The target is a site-specific integrase from Blautia, possibly just one domain of it.

Target sequence: MSRKKAKKILFFSKTLDFLEHYLPEQSLKSRNTIETYRDALTVFRRYVTDTMNLSLRTFGFEDCTHEFLLSYIELLHKNGNSETTCNNRLAAIRAYLWYAADCDISLQSAALTASRVPFLKAPKLTREVIPDDALKALLSAHRILR

Starting binder: MSEEEKEYLGLIREDDEPWIVLYIAETANEMEEEGKDPEKIEFLRKLANALEEAIEAVPEEDKEEFYKLFALVIFPIRRLVRRLRA

All structures and outcomes here are computed rather than measured, with changes in binding reflecting how a structure prediction model rates each variant's interface.

Round 1. The template, meaning the best design so far, is the starting binder. Its D16 forms a salt bridge with target R38, and its E52 with target R57. Is binding lost with D16->E plus E52->K?

Prediction: Yes, it declines sharply, and the model finds no reliable pose. Lysine may repel target R57, but the two swaps cannot be separated here.

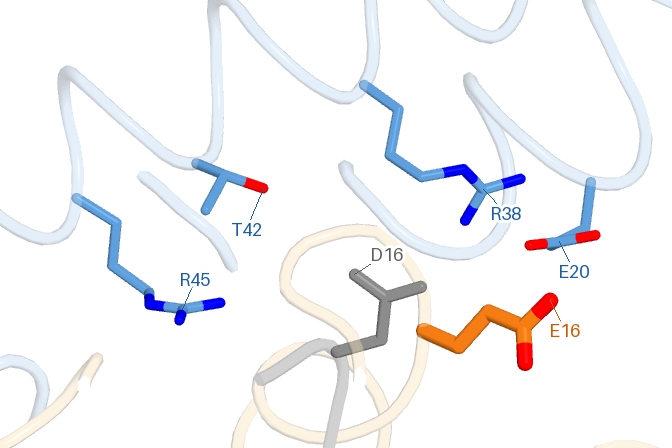
D16->E, overlaid on the template's pose near target R38 and R45, with the old side chain gray, the new one orange and target residues blue. Throughout, dashed lines are the polar contacts of just the one model drawn; only those that persist from model to model count as bonds in the text.

Round 2. Binder E26, in helix 1, rests against target I9 and S13 and hydrogen-bonds to the backbone of target L10. Does E26->I compromise binding relative to the template?

Prediction: Yes, severely, and the binder's placement becomes uncertain. Isoleucine's side chain cannot hydrogen-bond, which probably costs an anchor on the target's loop.

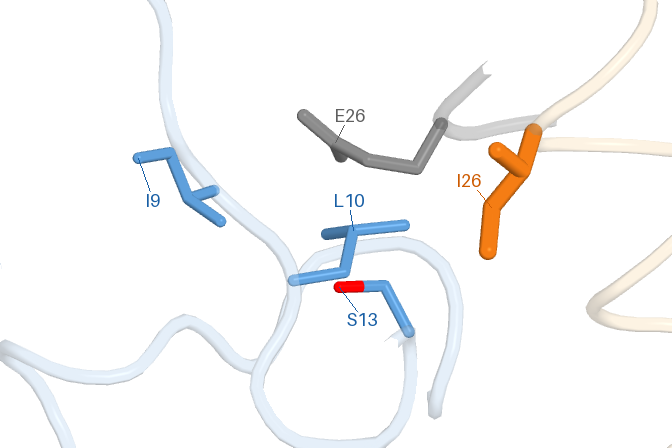
E26->I beside target I9, L10 and S13.

Round 3. Binder L22, in helix 1, lies against target F12 and L56. Would an L22->Y variant bind better or worse than the template?

Prediction: Much worse, with no dependable docking. A tyrosine ring may be too bulky for this hydrophobic spot.

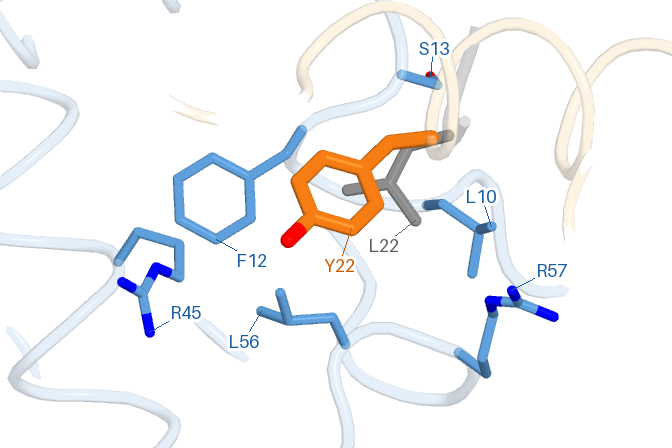
L22->Y near target F12 and L56.

Round 4. Binder E52 reaches target R57 from helix 2. True or false: E52->F changes binding very little.

Prediction: False; binding deteriorates badly, and the complex is poorly defined. Phenylalanine has no charge to offer the arginine, so the lost salt bridge is a likely cause.

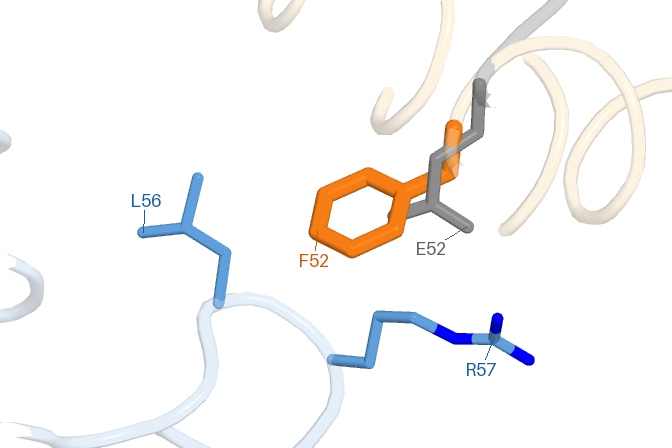
E52->F near target L56 and R57.

Round 5. Binder I20 and Y23, both in helix 1, touch target L16. Do I20->V and Y23->L together make a weaker binder?

Prediction: Yes, plainly weaker, without a trustworthy pose. Two smaller side chains may cover target L16 less well, though either swap could be responsible.

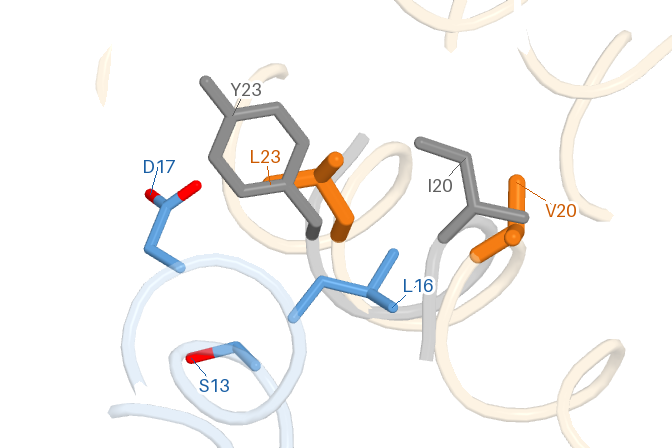
I20->V and Y23->L near target S13, L16 and D17.

Round 6. Binder R13, in helix 1, forms salt bridges with target E35 and D39. Any binding benefit from R13->A?

Prediction: None; it is a major liability, leaving the binding mode unresolved. Alanine gives up the positive charge that presumably holds this end of the helix to the acidic pair.

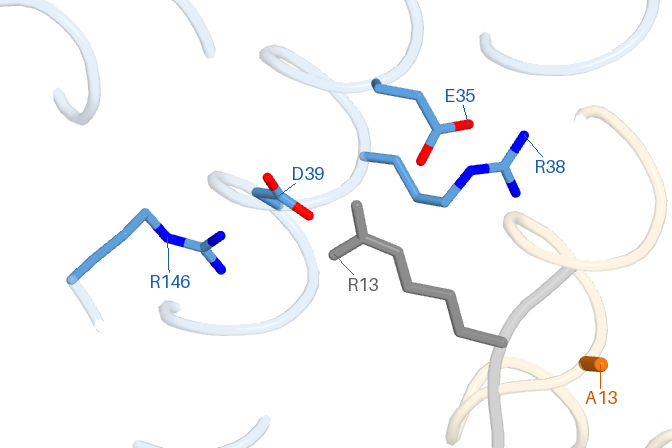
R13->A, overlaid on the template's pose near target E35, R38 and D39.

Round 7. From helix 3, binder R78 contacts target L16, pairs with target D17, and both touches and hydrogen-bonds to target H21. Is binding lost with R78->P?

Prediction: Yes, it falls steeply, and no convincing complex emerges. Proline cannot make those polar contacts and may also distort the helix.

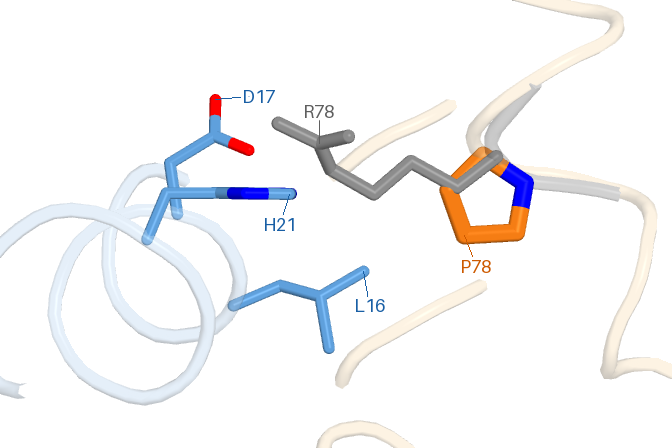
R78->P near target L16, D17 and H21.

Round 8. Binder W19, in helix 1, nestles among target F12, T15, L16, L19, L41, T42 and R45. Does W19->T compromise binding?

Prediction: Yes, heavily; the model cannot place the binder with confidence. Small, polar threonine probably leaves this largely hydrophobic pocket unfilled.

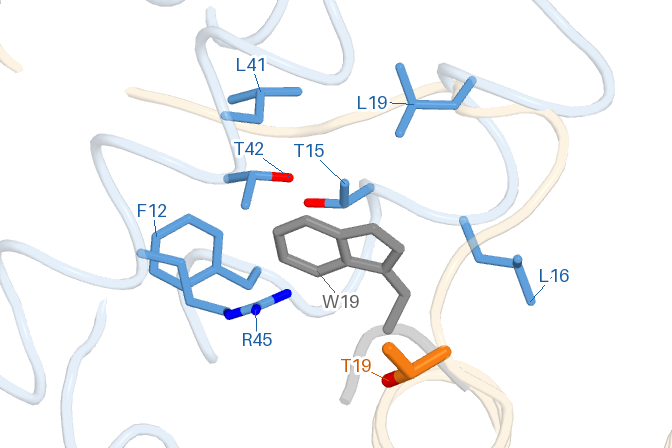
W19->T, overlaid on the template's pose among target F12, L16, L41 and R45.

Round 9. Binder L11 leans on target R31 and E35. Would an L11->I variant bind better or worse?

Prediction: Neither; it is about the same. Binder I11 trades those contacts for a backbone hydrogen bond to target R38, suggesting that leucine's packing is not essential. The template keeps L11.

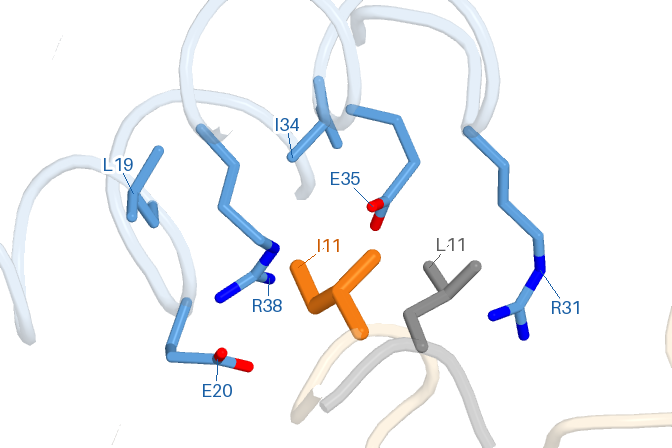
L11->I near target R31, E35 and R38.

Round 10. Binder L22 meets target F12 and L56, while binder E26 holds the target loop at I9 and L10. True or false: L22->R plus E26->G changes binding very little.

Prediction: False; it deteriorates greatly, and the pose is in doubt. Arginine brings bulk and charge to a hydrophobic spot, while glycine removes a hydrogen-bonding side chain and can loosen a helix. Either might suffice.

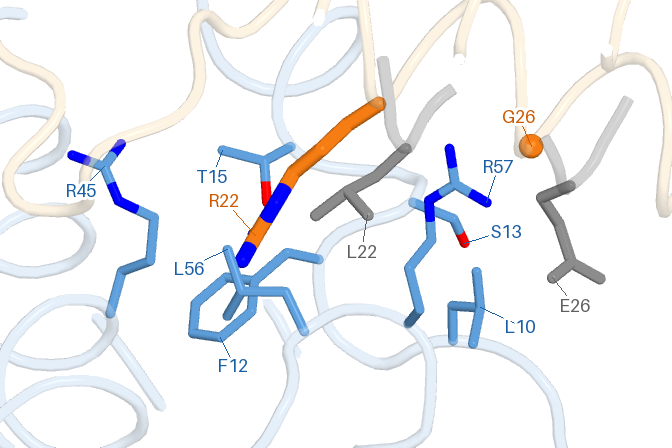
L22->R and E26->G, overlaid on the template's pose near target L10, F12 and L56.

Round 11. With binder L22 against target F12 and L56, and binder E52 paired with target R57, do L22->F and E52->Q make a weaker binder?

Prediction: Yes, far weaker, with no settled arrangement. The ring may crowd its neighbors and glutamine cannot form a salt bridge, but their shares of the loss are unknown.

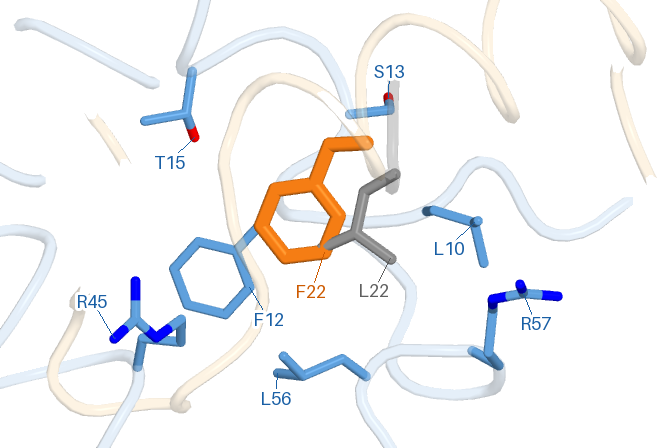
L22->F, overlaid on the template's pose near target F12, L56 and R57.

Round 12. Binder L22 still sits against target F12 and L56. Any binding benefit from L22->A?

Prediction: Yes, a clear benefit, and this becomes the template. Binder A22 keeps contact with target F12 as the pose shifts. Binder V21 now meets target L56 and R57, and binder A25 meets target R57, while binder D15 loses its bonds to target R45 and R46. A small side chain seems to let the helix settle differently, consistent with the losses in variants carrying larger ones.

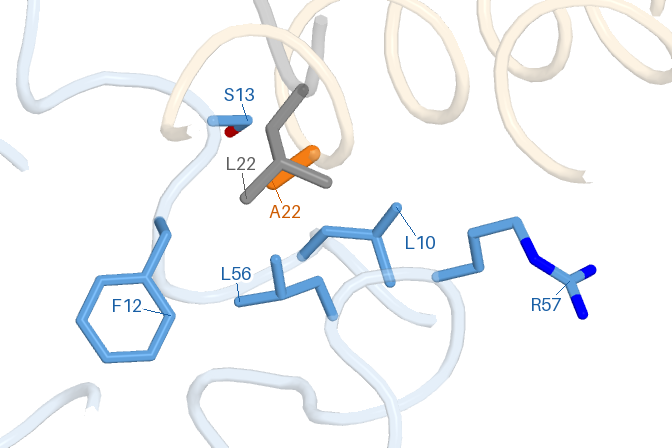
L22->A near target F12, L56 and R57.

Round 13. In the new template, binder R13 pairs with target E35 and lies against the like-charged target R38. Is binding lost with R13->E?

Prediction: Yes, it declines drastically, and the docking is unreliable. Glutamate might suit target R38 but would repel target E35. Together with the alanine result, this suggests that the positive charge matters.

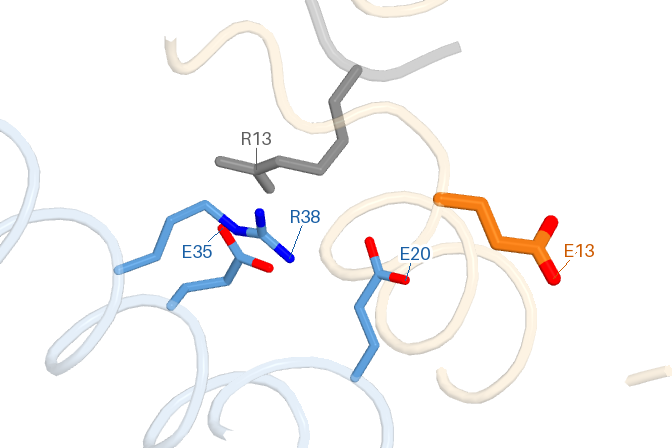
R13->E, overlaid on the template's pose near target E35 and R38.

Round 14. Binder Y23 now only grazes target S13. Binder E26 touches target I9 and S13 and hydrogen-bonds to the target's L10 backbone. Does Y23->W plus E26->Q compromise binding?

Prediction: No, it is an improvement, and both swaps enter the template. Binder W23 still just brushes target S13, and binder Q26 keeps glutamate's contacts, as an amide of similar length can. Contact with target L56 is gained by binder A22 and lost by binder E52. These small changes do not explain the gain, and neither swap can take sole credit.

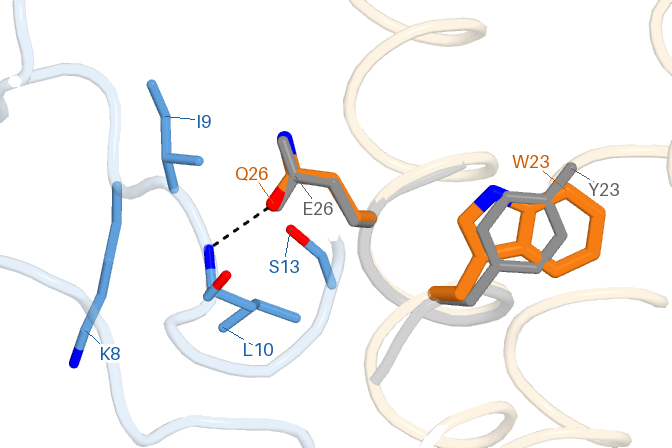
Y23->W and E26->Q near target I9, L10 and S13.

Round 15. Binder I12 touches target E20, and binder Q26 lies on target I9 and S13, bonded to the target's L10 backbone. Would a variant with I12->M and Q26->L bind better or worse?

Prediction: Much worse, with no credible pose. Leucine, like isoleucine earlier, cannot keep the hydrogen bond, a plausible cause, although methionine may contribute.

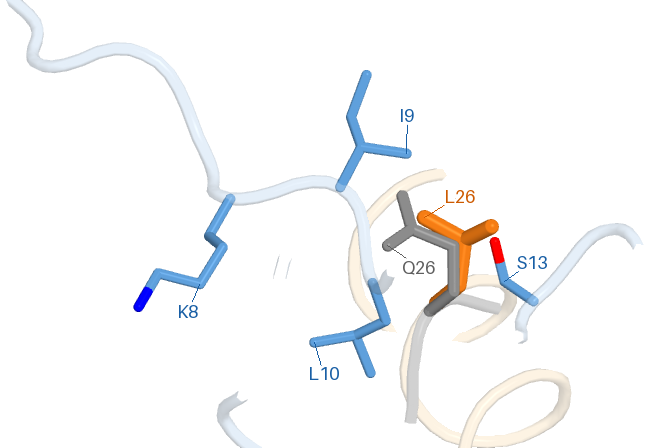
Q26->L beside target I9, L10 and S13.

Round 16. Binder W19 now contacts target F12, T15, L16, L41, T42 and R45. True or false: W19->F changes binding very little.

Prediction: False; binding improves, and F19 joins the template. It keeps all those neighbors except target T42. Unlike threonine, phenylalanine preserves an aromatic face, and its smaller ring may fit more comfortably than tryptophan's, though the contacts alone do not show why.

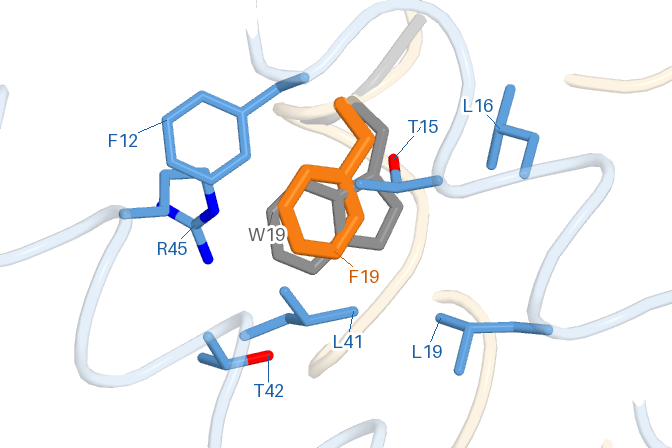
W19->F among target F12, L16, L41, T42 and R45.

Round 17. Binder F19 occupies the pocket around target F12, L16 and L41, while binder N29 skims target K8 and L10. Do F19->Y and N29->A make a weaker binder?

Prediction: Not weaker, just equivalent, so the template stands. Binder Y19 keeps most of the packing and hydrogen-bonds to target R45 and the backbone of target L41 and T42. Binder A29 has no lasting contact. Elsewhere, binder Y8 gains a hydrogen bond to target E20, and binder I20 leaves target L16. The new bonds may merely offset lost contacts and the cost of burying a hydroxyl.

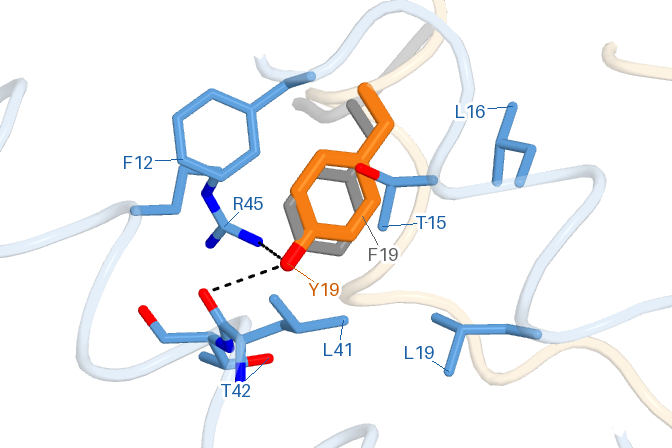
F19->Y among target F12, L41, T42 and R45.

Round 18. Binder E52 touches target S55, hydrogen-bonds to it and to the target's L56 backbone, and pairs with target R57. Any binding benefit from E52->K?

Prediction: None; it is a serious liability, and the model loses confidence in the pose. Lysine likely disrupts that network and repels the arginine. This swap alone could therefore account for the loss in round 1.

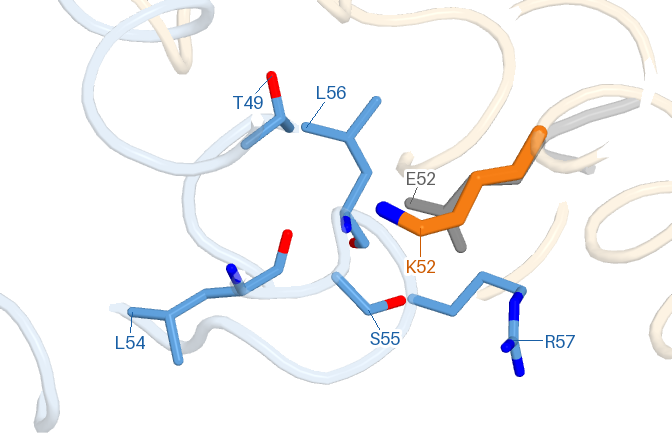
E52->K, overlaid on the template's pose near target S55, L56 and R57.

The best design overall carries W19->F, L22->A, Y23->W and E26->Q. It has a confidently modelled interface and is predicted to bind far better than the starting binder.

Final binder: MSEEEKEYLGLIREDDEPFIVAWIAQTANEMEEEGKDPEKIEFLRKLANALEEAIEAVPEEDKEEFYKLFALVIFPIRRLVRRLRA

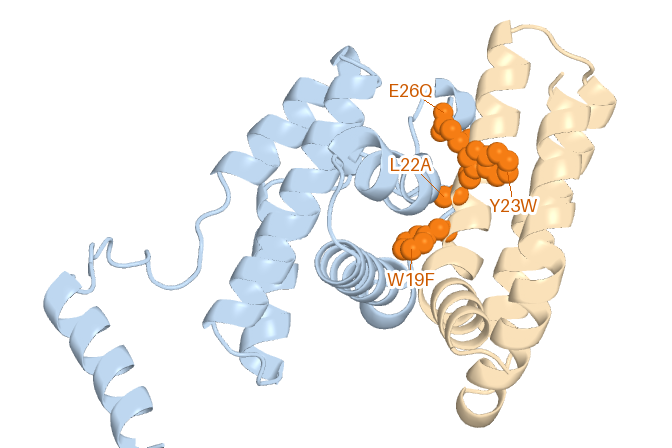
The final complex, with the target pale blue, the binder pale orange and side chains changed from the start as orange spheres.

The predictions favor a binder whose first helix carries most of the interface. Position 19 wants an aromatic ring against target F12, L16 and L41, with phenylalanine ahead of tryptophan and tyrosine apparently tolerated. Position 22 does best with alanine, in a pose where binder V21 and A25 reach the target's L56–R57 loop. Position 26 favors a side chain that hydrogen-bonds to the target's L10 backbone; glutamine did well, though only tested alongside binder W23.

From helix 2, the predictions favor glutamate at 52, facing target S55 and R57. They also support keeping binder R78, which ends up paired with target E20, and binder R13, although it is not among the final modelled contacts. Avoid a small polar residue at 19, bulk at 22, nonpolar residues at 26, removing or reversing the charge at 13 or 52, and proline at 78.